Substitutions in a minibinder against a SnoaL-like protein

An arginine on one helix of the target offers a binder both a charged, hydrogen-bonding tip and a long stem to pack against. The target is a SnoaL-like domain-containing protein from Actinomycetes, and the binder is an 86-residue helical minibinder.

Target sequence: MCNQNEWIVREAFLAYDRGDIAQMMDFVDPDLEWTYLDPGLTDPRPQTRRGRGELEKALRRQAGMGLRAELEEVIALGEKVMVVMRTPGVGKYLHRQADDRTYDVVTVRDGLIVALSACCDRSAARSLAGIG

Starting binder sequence: MISEKEKEKLFQKIFSKLYNAFITNDPEEFKKLVEKLRKTKPFDPEQLEKLYAFLKKQYQHAEDDQKKEIKDMMEVVEENLKEARK

In silico complex, binder last:
């Protein structure tokens, strides 16, 4: 059974999958907190960034490099939602990861995405989301 | 002396750092990498050509506020390339 938070995140990331970054941003809180695509980078260390506008620009830069994400999995537990995307070719830029997948935990409050946390692997994302 | 394997690992690391600095618009990281390349000059011409092509693609898709930092890096790579080719 799909809950409202799962539906919100699925719709947002399906829009991203289609290349409609503007539509994805409609589901995102203006003051979103988010982290780097490569959470394993230690120099510089990943930093929390703030702002829907900055996230939108980051995603557009990635698209400009020819990297297009494909939605693979959405699993919600309460306000936390794990998202798995596959972006063919991105793995060569993620020096610690060998595959093209990214694992994110998204937090939804009041119908909007308020946080996006990049995780090093599936196990880290499941743990952060409280899924196990 | 840097082995070929260590040089390739360093290249991959710098390549990844440049990608992440571009995506997140991190000008301080660009400045650090410029300094590192100017000082150490660790790469051969083939690696420098790949780096220049990558930076040129970043520049084409960059917003105005990123272009200065990318151009500075391209200039350093170009200088290193000229020195390495003699």
């Amino acid at each position: 059974m799909c809950n409202q938070n799962e539906w919100i995140v699925r719709e947002a990331f399906l829009a991203y999958d289609r290349g409609d970054i503007a539509q994805m941003m409609d589901f995102v809180d203006p003051d979103l907190e988010w982290t780097y695509l490569d959470p394993g980078l230690t120099d510089p260390r990943p930093q929390t960034r703030r702002g829907r506008g900055e996230l939108e620009k980051a995603l557009r830069r990635q698209a400009g490099m020819g990297l297009r994400a494909e939605l693979e999995e959405v699993i919600a537990l309460g306000e936390k939602v794990m998202v798995v995307m596959r972006t063919p070719g991105v793995g060569k830029y993620l020096h610690r990861q060998a595959d093209d997948r990214t694992y994110d935990v998204v937090t939804v409050r009041d119908g909007l995405i308020v946080a996006l946390s990049a995780c090093c692997d599936r196990s880290a994302a499941r743990s952060l989301a409280g899924i196990g | 002396m840097i082995s070929e394997k260590e040089k390739e690992k360093l290249f991959q690391k710098i390549f990844s750092k440049l990608y992440n600095a571009f995506i997140t618009n991190d000008p301080e990281e660009f400045k650090k990498l410029v300094e590192k390349l100017r000082k150490t000059k660790p790469f051969d011409p083939e690696q420098l050509e790949k780096l220049y092509a990558f930076l040129k693609k970043q520049y084409q898709h960059a917003e105005d506020d990123q272009k200065k930092e990318i151009k500075d890096m391209m200039e350093v790579v170009e200088e290193n390339l000229k020195e390495a080719r003699k």

That arginine, target Arg61, initially meets binder Phe22, Ile23, Glu63 and Gln66. The binder's first helix also reaches target Tyr36, Arg49 and Tyr93, while its third covers target Met65. All structures and changes in binding described here come from computation, not experiment.

The first mutant, p.Asn20Arg, is predicted to strengthen binding and becomes the baseline. In helix 1, the asparagine grazes target Asp38 and Leu41; arginine brushes target Leu41, Asp43, Pro44, Tyr93 and His95. Positive charge may suit the nearby aspartates, but such light contacts leave the gain largely unexplained.

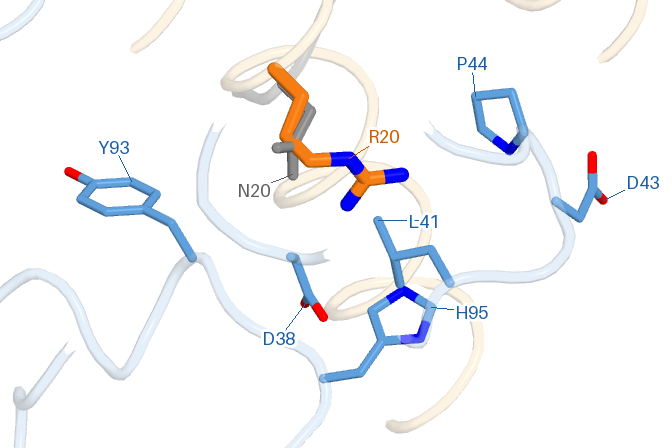
The p.Asn20Arg site, with the old side chain gray, the new one orange, and target residues including Asp38, Leu41 and Asp43 blue. Here and below, any dashes link polar atoms that lie close in one sampled model; the description keeps to bonds found in a majority of the models.

With p.Ser16Arg + p.Met73Leu, predicted binding weakens sharply. In helix 1, arginine trades serine's hydrogen bond to the target Tyr93 backbone for one to the neighboring Leu94 backbone, while binder Gln66 loses target Arg61. Binder position 73, in helix 4, makes no stable contact either way. Neither substitution can be blamed alone, and both are dropped.

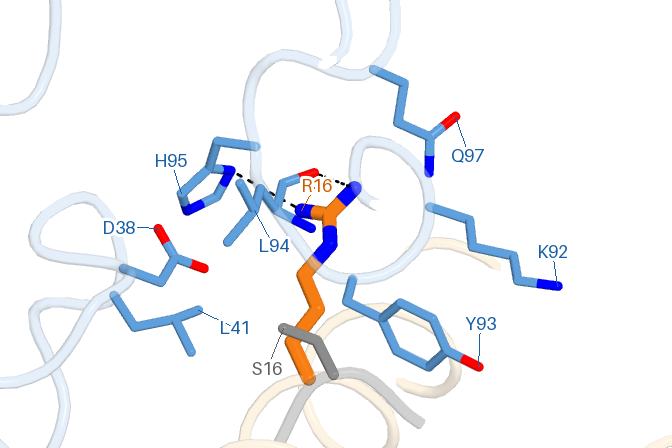
The p.Ser16Arg substitution beside target Leu41, Tyr93 and Leu94.

The mutant p.Phe15Trp + p.Lys17Ser is much less likely to bind, by the model. In helix 1, the larger ring keeps target Tyr93 and adds Lys92, but serine gives up lysine's salt bridge to target Asp43. Binder Thr24 also loses a hydrogen bond to target Arg49. These losses may outweigh the added packing.

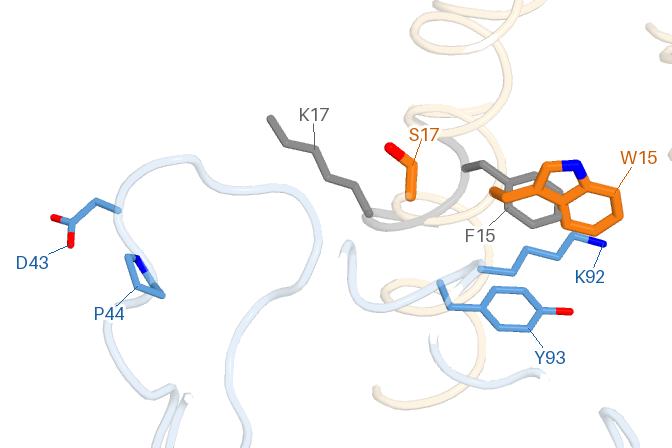
The p.Phe15Trp + p.Lys17Ser pair with target Asp43, Pro44, Lys92 and Tyr93.

Next, p.Lys13Asn + p.Ile23Val + p.Ala84Val is predicted to weaken binding greatly. Binder position 13 loses its salt bridge to target Asp43, and the shorter valine stops packing against target Arg61, although its backbone hydrogen bond survives. Either loss could matter; binder position 84, in helix 4, has no lasting target contact.

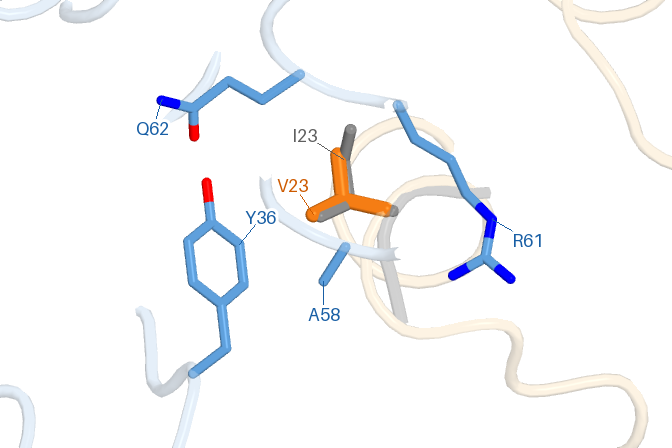
The p.Ile23Val substitution among target Tyr36, Ala58, Arg61 and Gln62.

For p.Lys13Arg + p.Asp26Leu + p.Glu63Leu, the model makes binding far less likely. In the baseline, binder Lys13 and Asp26 form salt bridges with target Asp43 and Arg49, and binder Glu63 rests against target Lys57. The mutant cannot be placed reliably, but removing two loop acids facing a basic surface is a plausible cost.

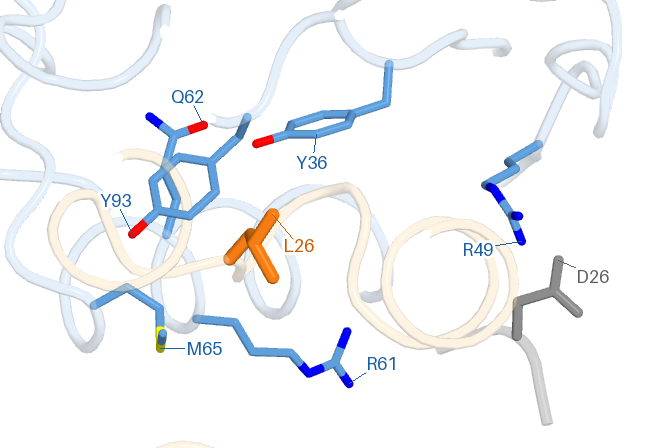
The p.Asp26Leu substitution, overlaid on the earlier pose, with target residues including Tyr36, Arg49 and Arg61.

On its own, p.Ile23Met greatly weakens predicted binding. Near the end of helix 1, isoleucine nestles among target Tyr36, Ala58, Arg61 and Gln62. Methionine is also hydrophobic, but longer and more flexible, and yields no dependable pose, suggesting that shape matters here.

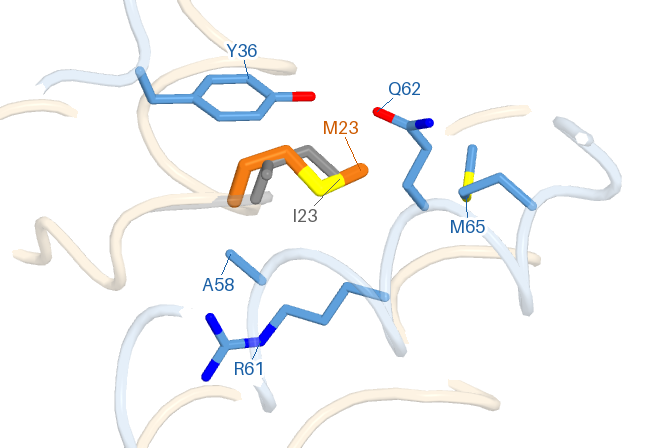
The p.Ile23Met substitution with target Tyr36, Ala58, Arg61, Gln62 and Met65.

Combining p.Ile23Val + p.Thr24Asn is also predicted to weaken binding severely. Binder Thr24 normally lies against target Trp34, Tyr36 and Arg49, hydrogen bonding to the last. Shortening isoleucine and removing threonine's methyl group may strip away useful packing, though the mutant's placement is too uncertain to tell.

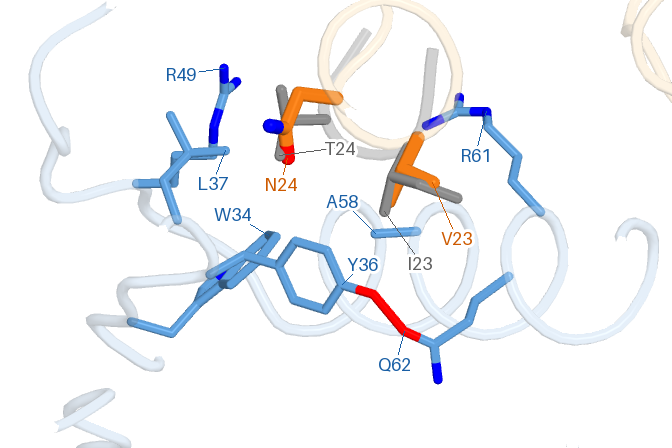
The p.Ile23Val + p.Thr24Asn pair near target Trp34, Tyr36, Arg49 and Arg61.

By the model, p.Lys17Ala is much less likely to bind. Lysine packs against target Asp43 and Pro44 and pairs with the aspartate's charge, whereas alanine only skims target Leu41. Helix 3 also loses hydrogen bonds to the target backbone. The salt bridge may help hold this pose together.

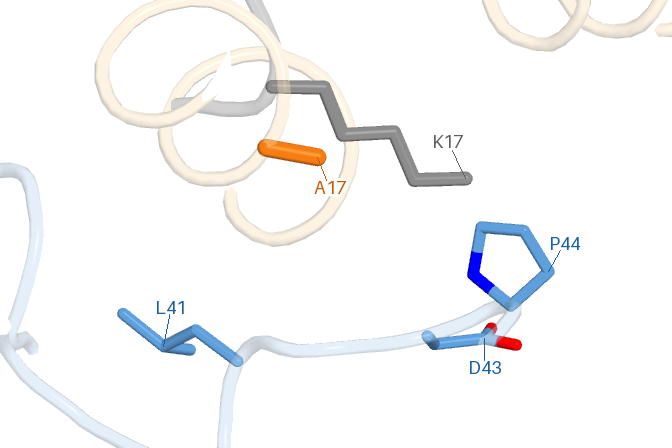
The p.Lys17Ala substitution beside target Leu41, Asp43 and Pro44.

The substitution p.Ile23Leu brings a large predicted weakening. Leucine retains target Tyr36, Arg61 and Gln62 but loses Ala58. Since the two side chains are isomers, the position of the branch probably matters. The baseline still carries only p.Asn20Arg.

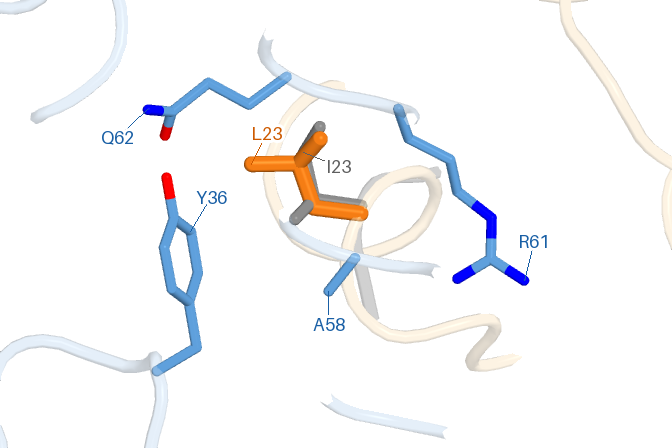
The p.Ile23Leu substitution among target Tyr36, Ala58, Arg61 and Gln62.

The mutant p.Ser16Arg + p.Thr24Leu + p.Lys50Phe is predicted to strengthen binding, and all three substitutions join the baseline. Binder Arg16 reaches a target loop, forming a salt bridge with Asp38 and touching Gly40 and Leu41. Leucine gives up threonine's hydrogen bonds but keeps its packing on the target strands and adds Gln47. In helix 3, phenylalanine meets target Tyr93, where lysine had no stable contact.

The pose shifts too: binder Glu8 engages target Lys92 and Tyr93, while binder Tyr19 and Phe54 leave that tyrosine. No single substitution earns the credit, and the earlier result with p.Ser16Arg suggests that its value depends on its companions.

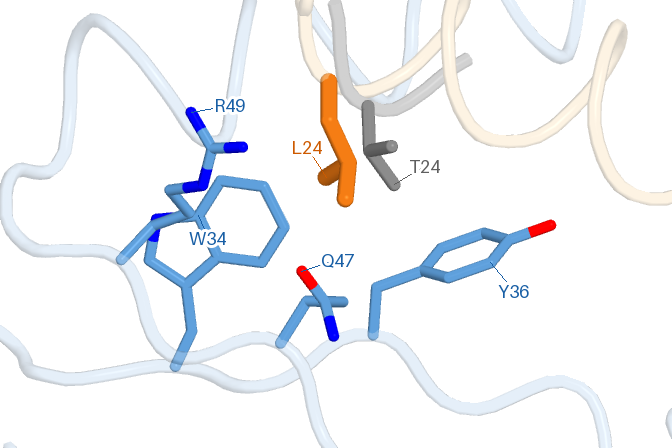
The p.Thr24Leu substitution against target Trp34, Tyr36, Gln47 and Arg49.

Against this baseline, p.Phe22Leu + p.Phe54Tyr + p.Lys57Arg is far less likely to bind, by the model. All three original residues touch target Met65, and binder Phe22 also meets target Arg61. No trustworthy pose emerges, so disturbed hydrophobic packing around the methionine is only a possible explanation.

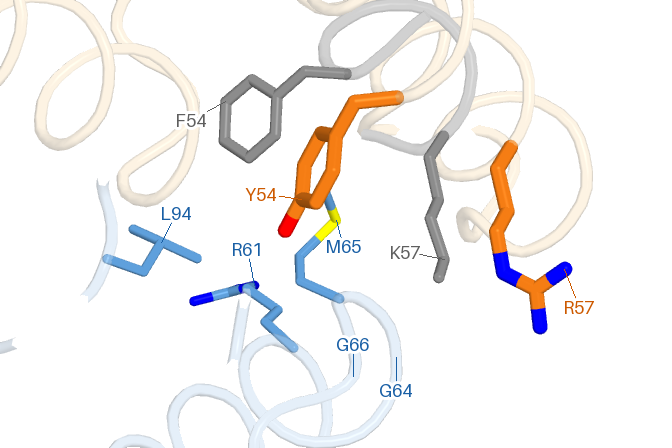
The p.Phe54Tyr + p.Lys57Arg substitutions, overlaid on the earlier pose, near target Arg61, Gly64 and Met65.

Repeated on the current baseline, p.Ile23Leu is again predicted to weaken binding. This time leucine keeps target Ala58 but loses packing against target Arg61, retaining the backbone hydrogen bond. In both settings, it covers only part of the surface that isoleucine reaches.

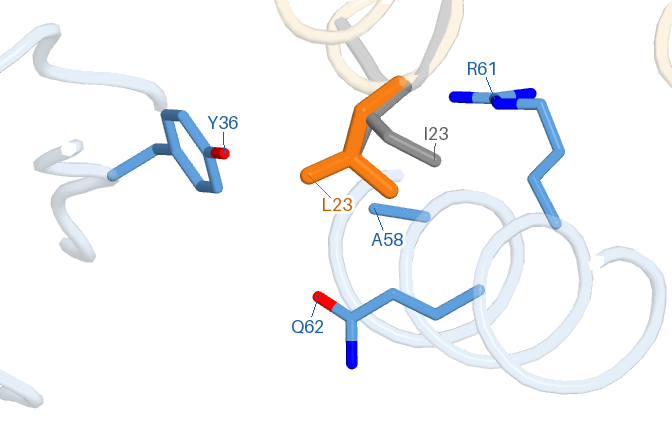
The p.Ile23Leu site with target Tyr36, Ala58, Arg61 and Gln62.

With p.Asp26Leu + p.Lys57Phe, computed binding is much weaker. Binder position 26 only grazes target Arg49 before and after, while phenylalanine keeps target Met65 and adds Gly64. Binder Glu8 loses its hydrogen bond to target Tyr93. Removing an acid near an arginine may hurt, but the contacts hardly explain so large a drop.

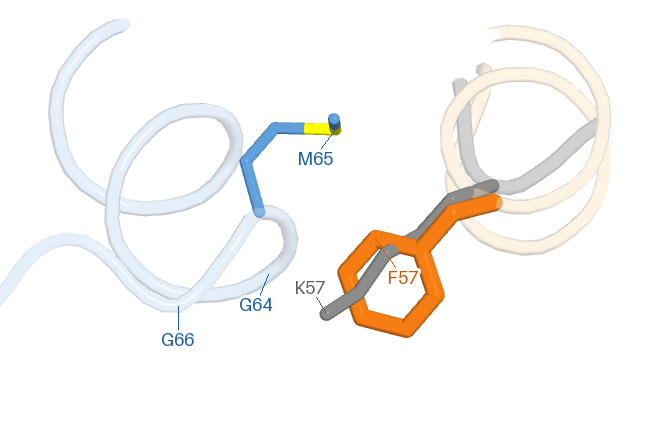
The p.Lys57Phe substitution beside target Gly64, Met65 and Gly66.

The model finds p.Phe11Leu much less likely to bind. The helix 1 phenylalanine rests on target Tyr93, whereas leucine makes no lasting contact, and binder Glu8 loses its hold on target Lys92 and Tyr93. The ring's reach probably helps seat this end of the helix.

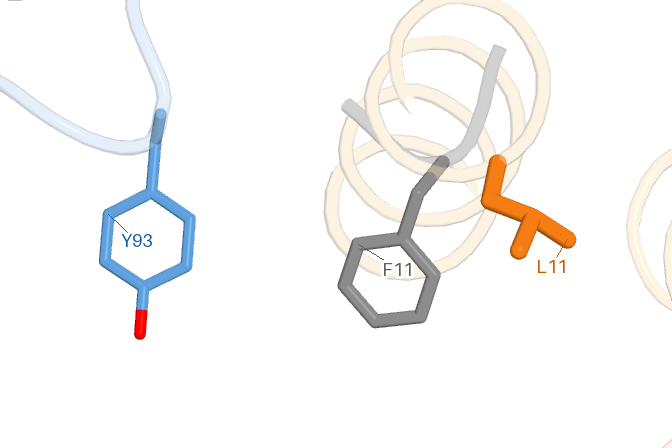
The p.Phe11Leu substitution next to target Tyr93.

For p.Arg20Asn + p.Lys57Gln, predicted binding falls steeply. In the baseline, binder Arg20 lies against target Tyr36 and binder Lys57 against target Met65. Shorter amides may supply less packing, consistent with the first mutant, but there is no reliable pose and the two effects cannot be separated.

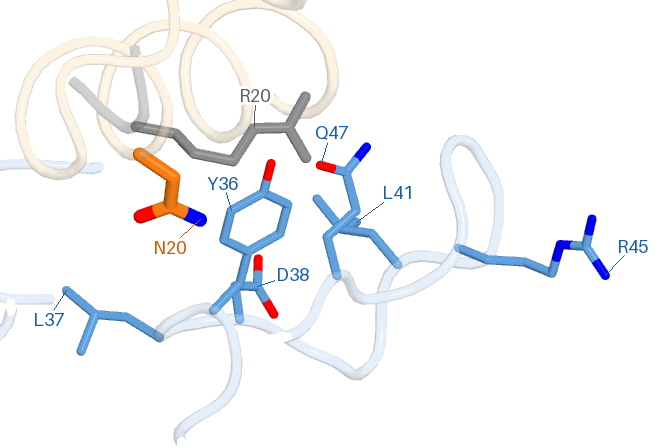
The p.Arg20Asn substitution near target Tyr36, Asp38 and Leu41.

Introducing p.Phe15Asn is predicted to weaken binding, leaving the baseline unchanged. Phenylalanine covers target Tyr93 and Leu94, and the small polar asparagine holds neither. The pose shifts and binder Glu8 disengages; new contacts, including binder Tyr19 with target Tyr93, apparently do not compensate.

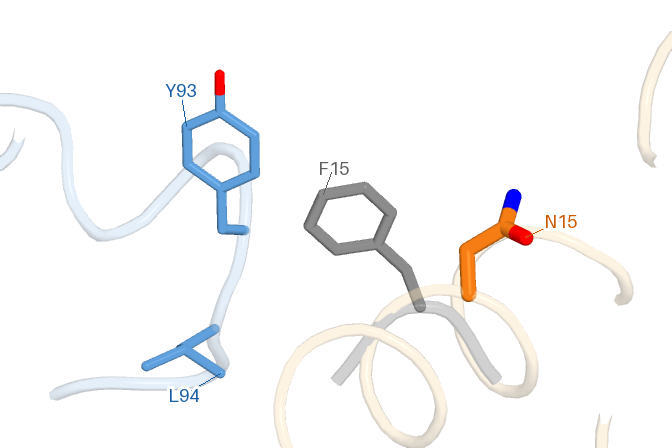
The p.Phe15Asn substitution beside target Tyr93 and Leu94.

The mutant p.Lys13Asn + p.Gln58Met is more likely to bind, by the model, and is kept. Binder Lys13 now only brushes target Leu41 and Thr42, so replacing it no longer costs a salt bridge. Asparagine hydrogen bonds to both backbone and side chain of target Thr42. In helix 3, methionine preserves glutamine's contact with target Met65 using a more hydrophobic side chain. Either could contribute, despite the lost salt bridge between binder Glu8 and target Lys92.

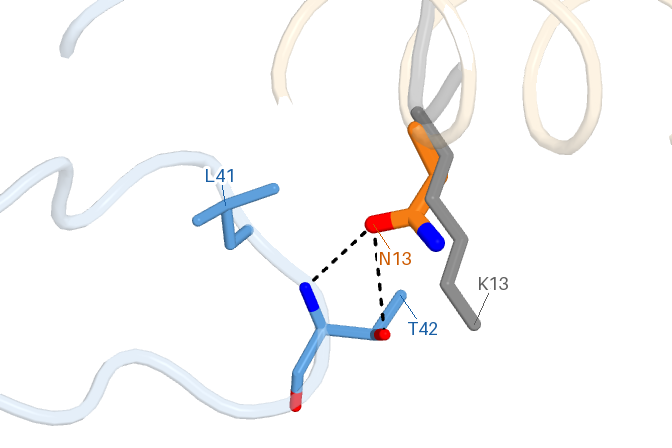
The p.Lys13Asn substitution with target Leu41 and Thr42.

This last mutant is the best overall and is predicted to bind far more strongly than the start. It carries p.Lys13Asn + p.Ser16Arg + p.Asn20Arg + p.Thr24Leu + p.Lys50Phe + p.Gln58Met.

Final binder sequence: MISEKEKEKLFQNIFRKLYRAFILNDPEEFKKLVEKLRKTKPFDPEQLEFLYAFLKKMYQHAEDDQKKEIKDMMEVVEENLKEARK

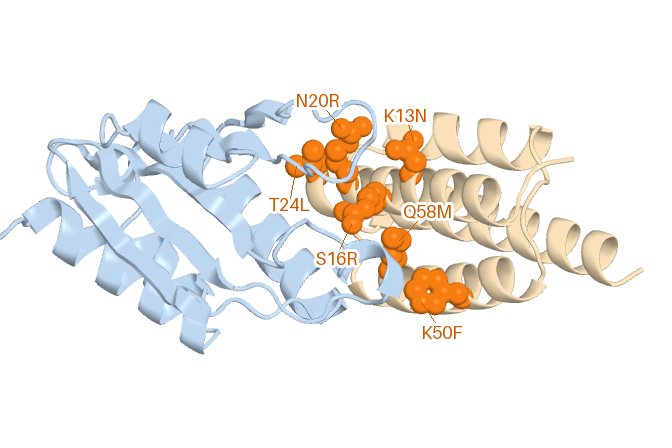
The final complex, with the target pale blue, the binder pale orange, and side chains that differ from the start as orange spheres.

Against this target, the predictions favor closely fitted hydrophobic side chains bordered by polar ones. The clearest evidence comes from single substitutions in the binder: isoleucine at 23 between target Tyr36, Ala58 and Arg61, phenylalanines at 11 and 15 against target Tyr93, and long basic residues at 17 and 20 near target Leu41.

Combined substitutions give less direct support to binder Asn13 at target Thr42, binder Arg16 at target Asp38, binder Leu24 on the target strands, and binder Phe50 at target Tyr93. They also favor keeping binder Phe22, Phe54, Lys57 and Met58 around target Met65, and acids at binder 26 and 63 opposite target Arg49 and Arg61. The predictions argue against reshaping binder Ile23, shrinking the rings at binder 11 and 15, or stripping away the charge and reach of binder Lys17.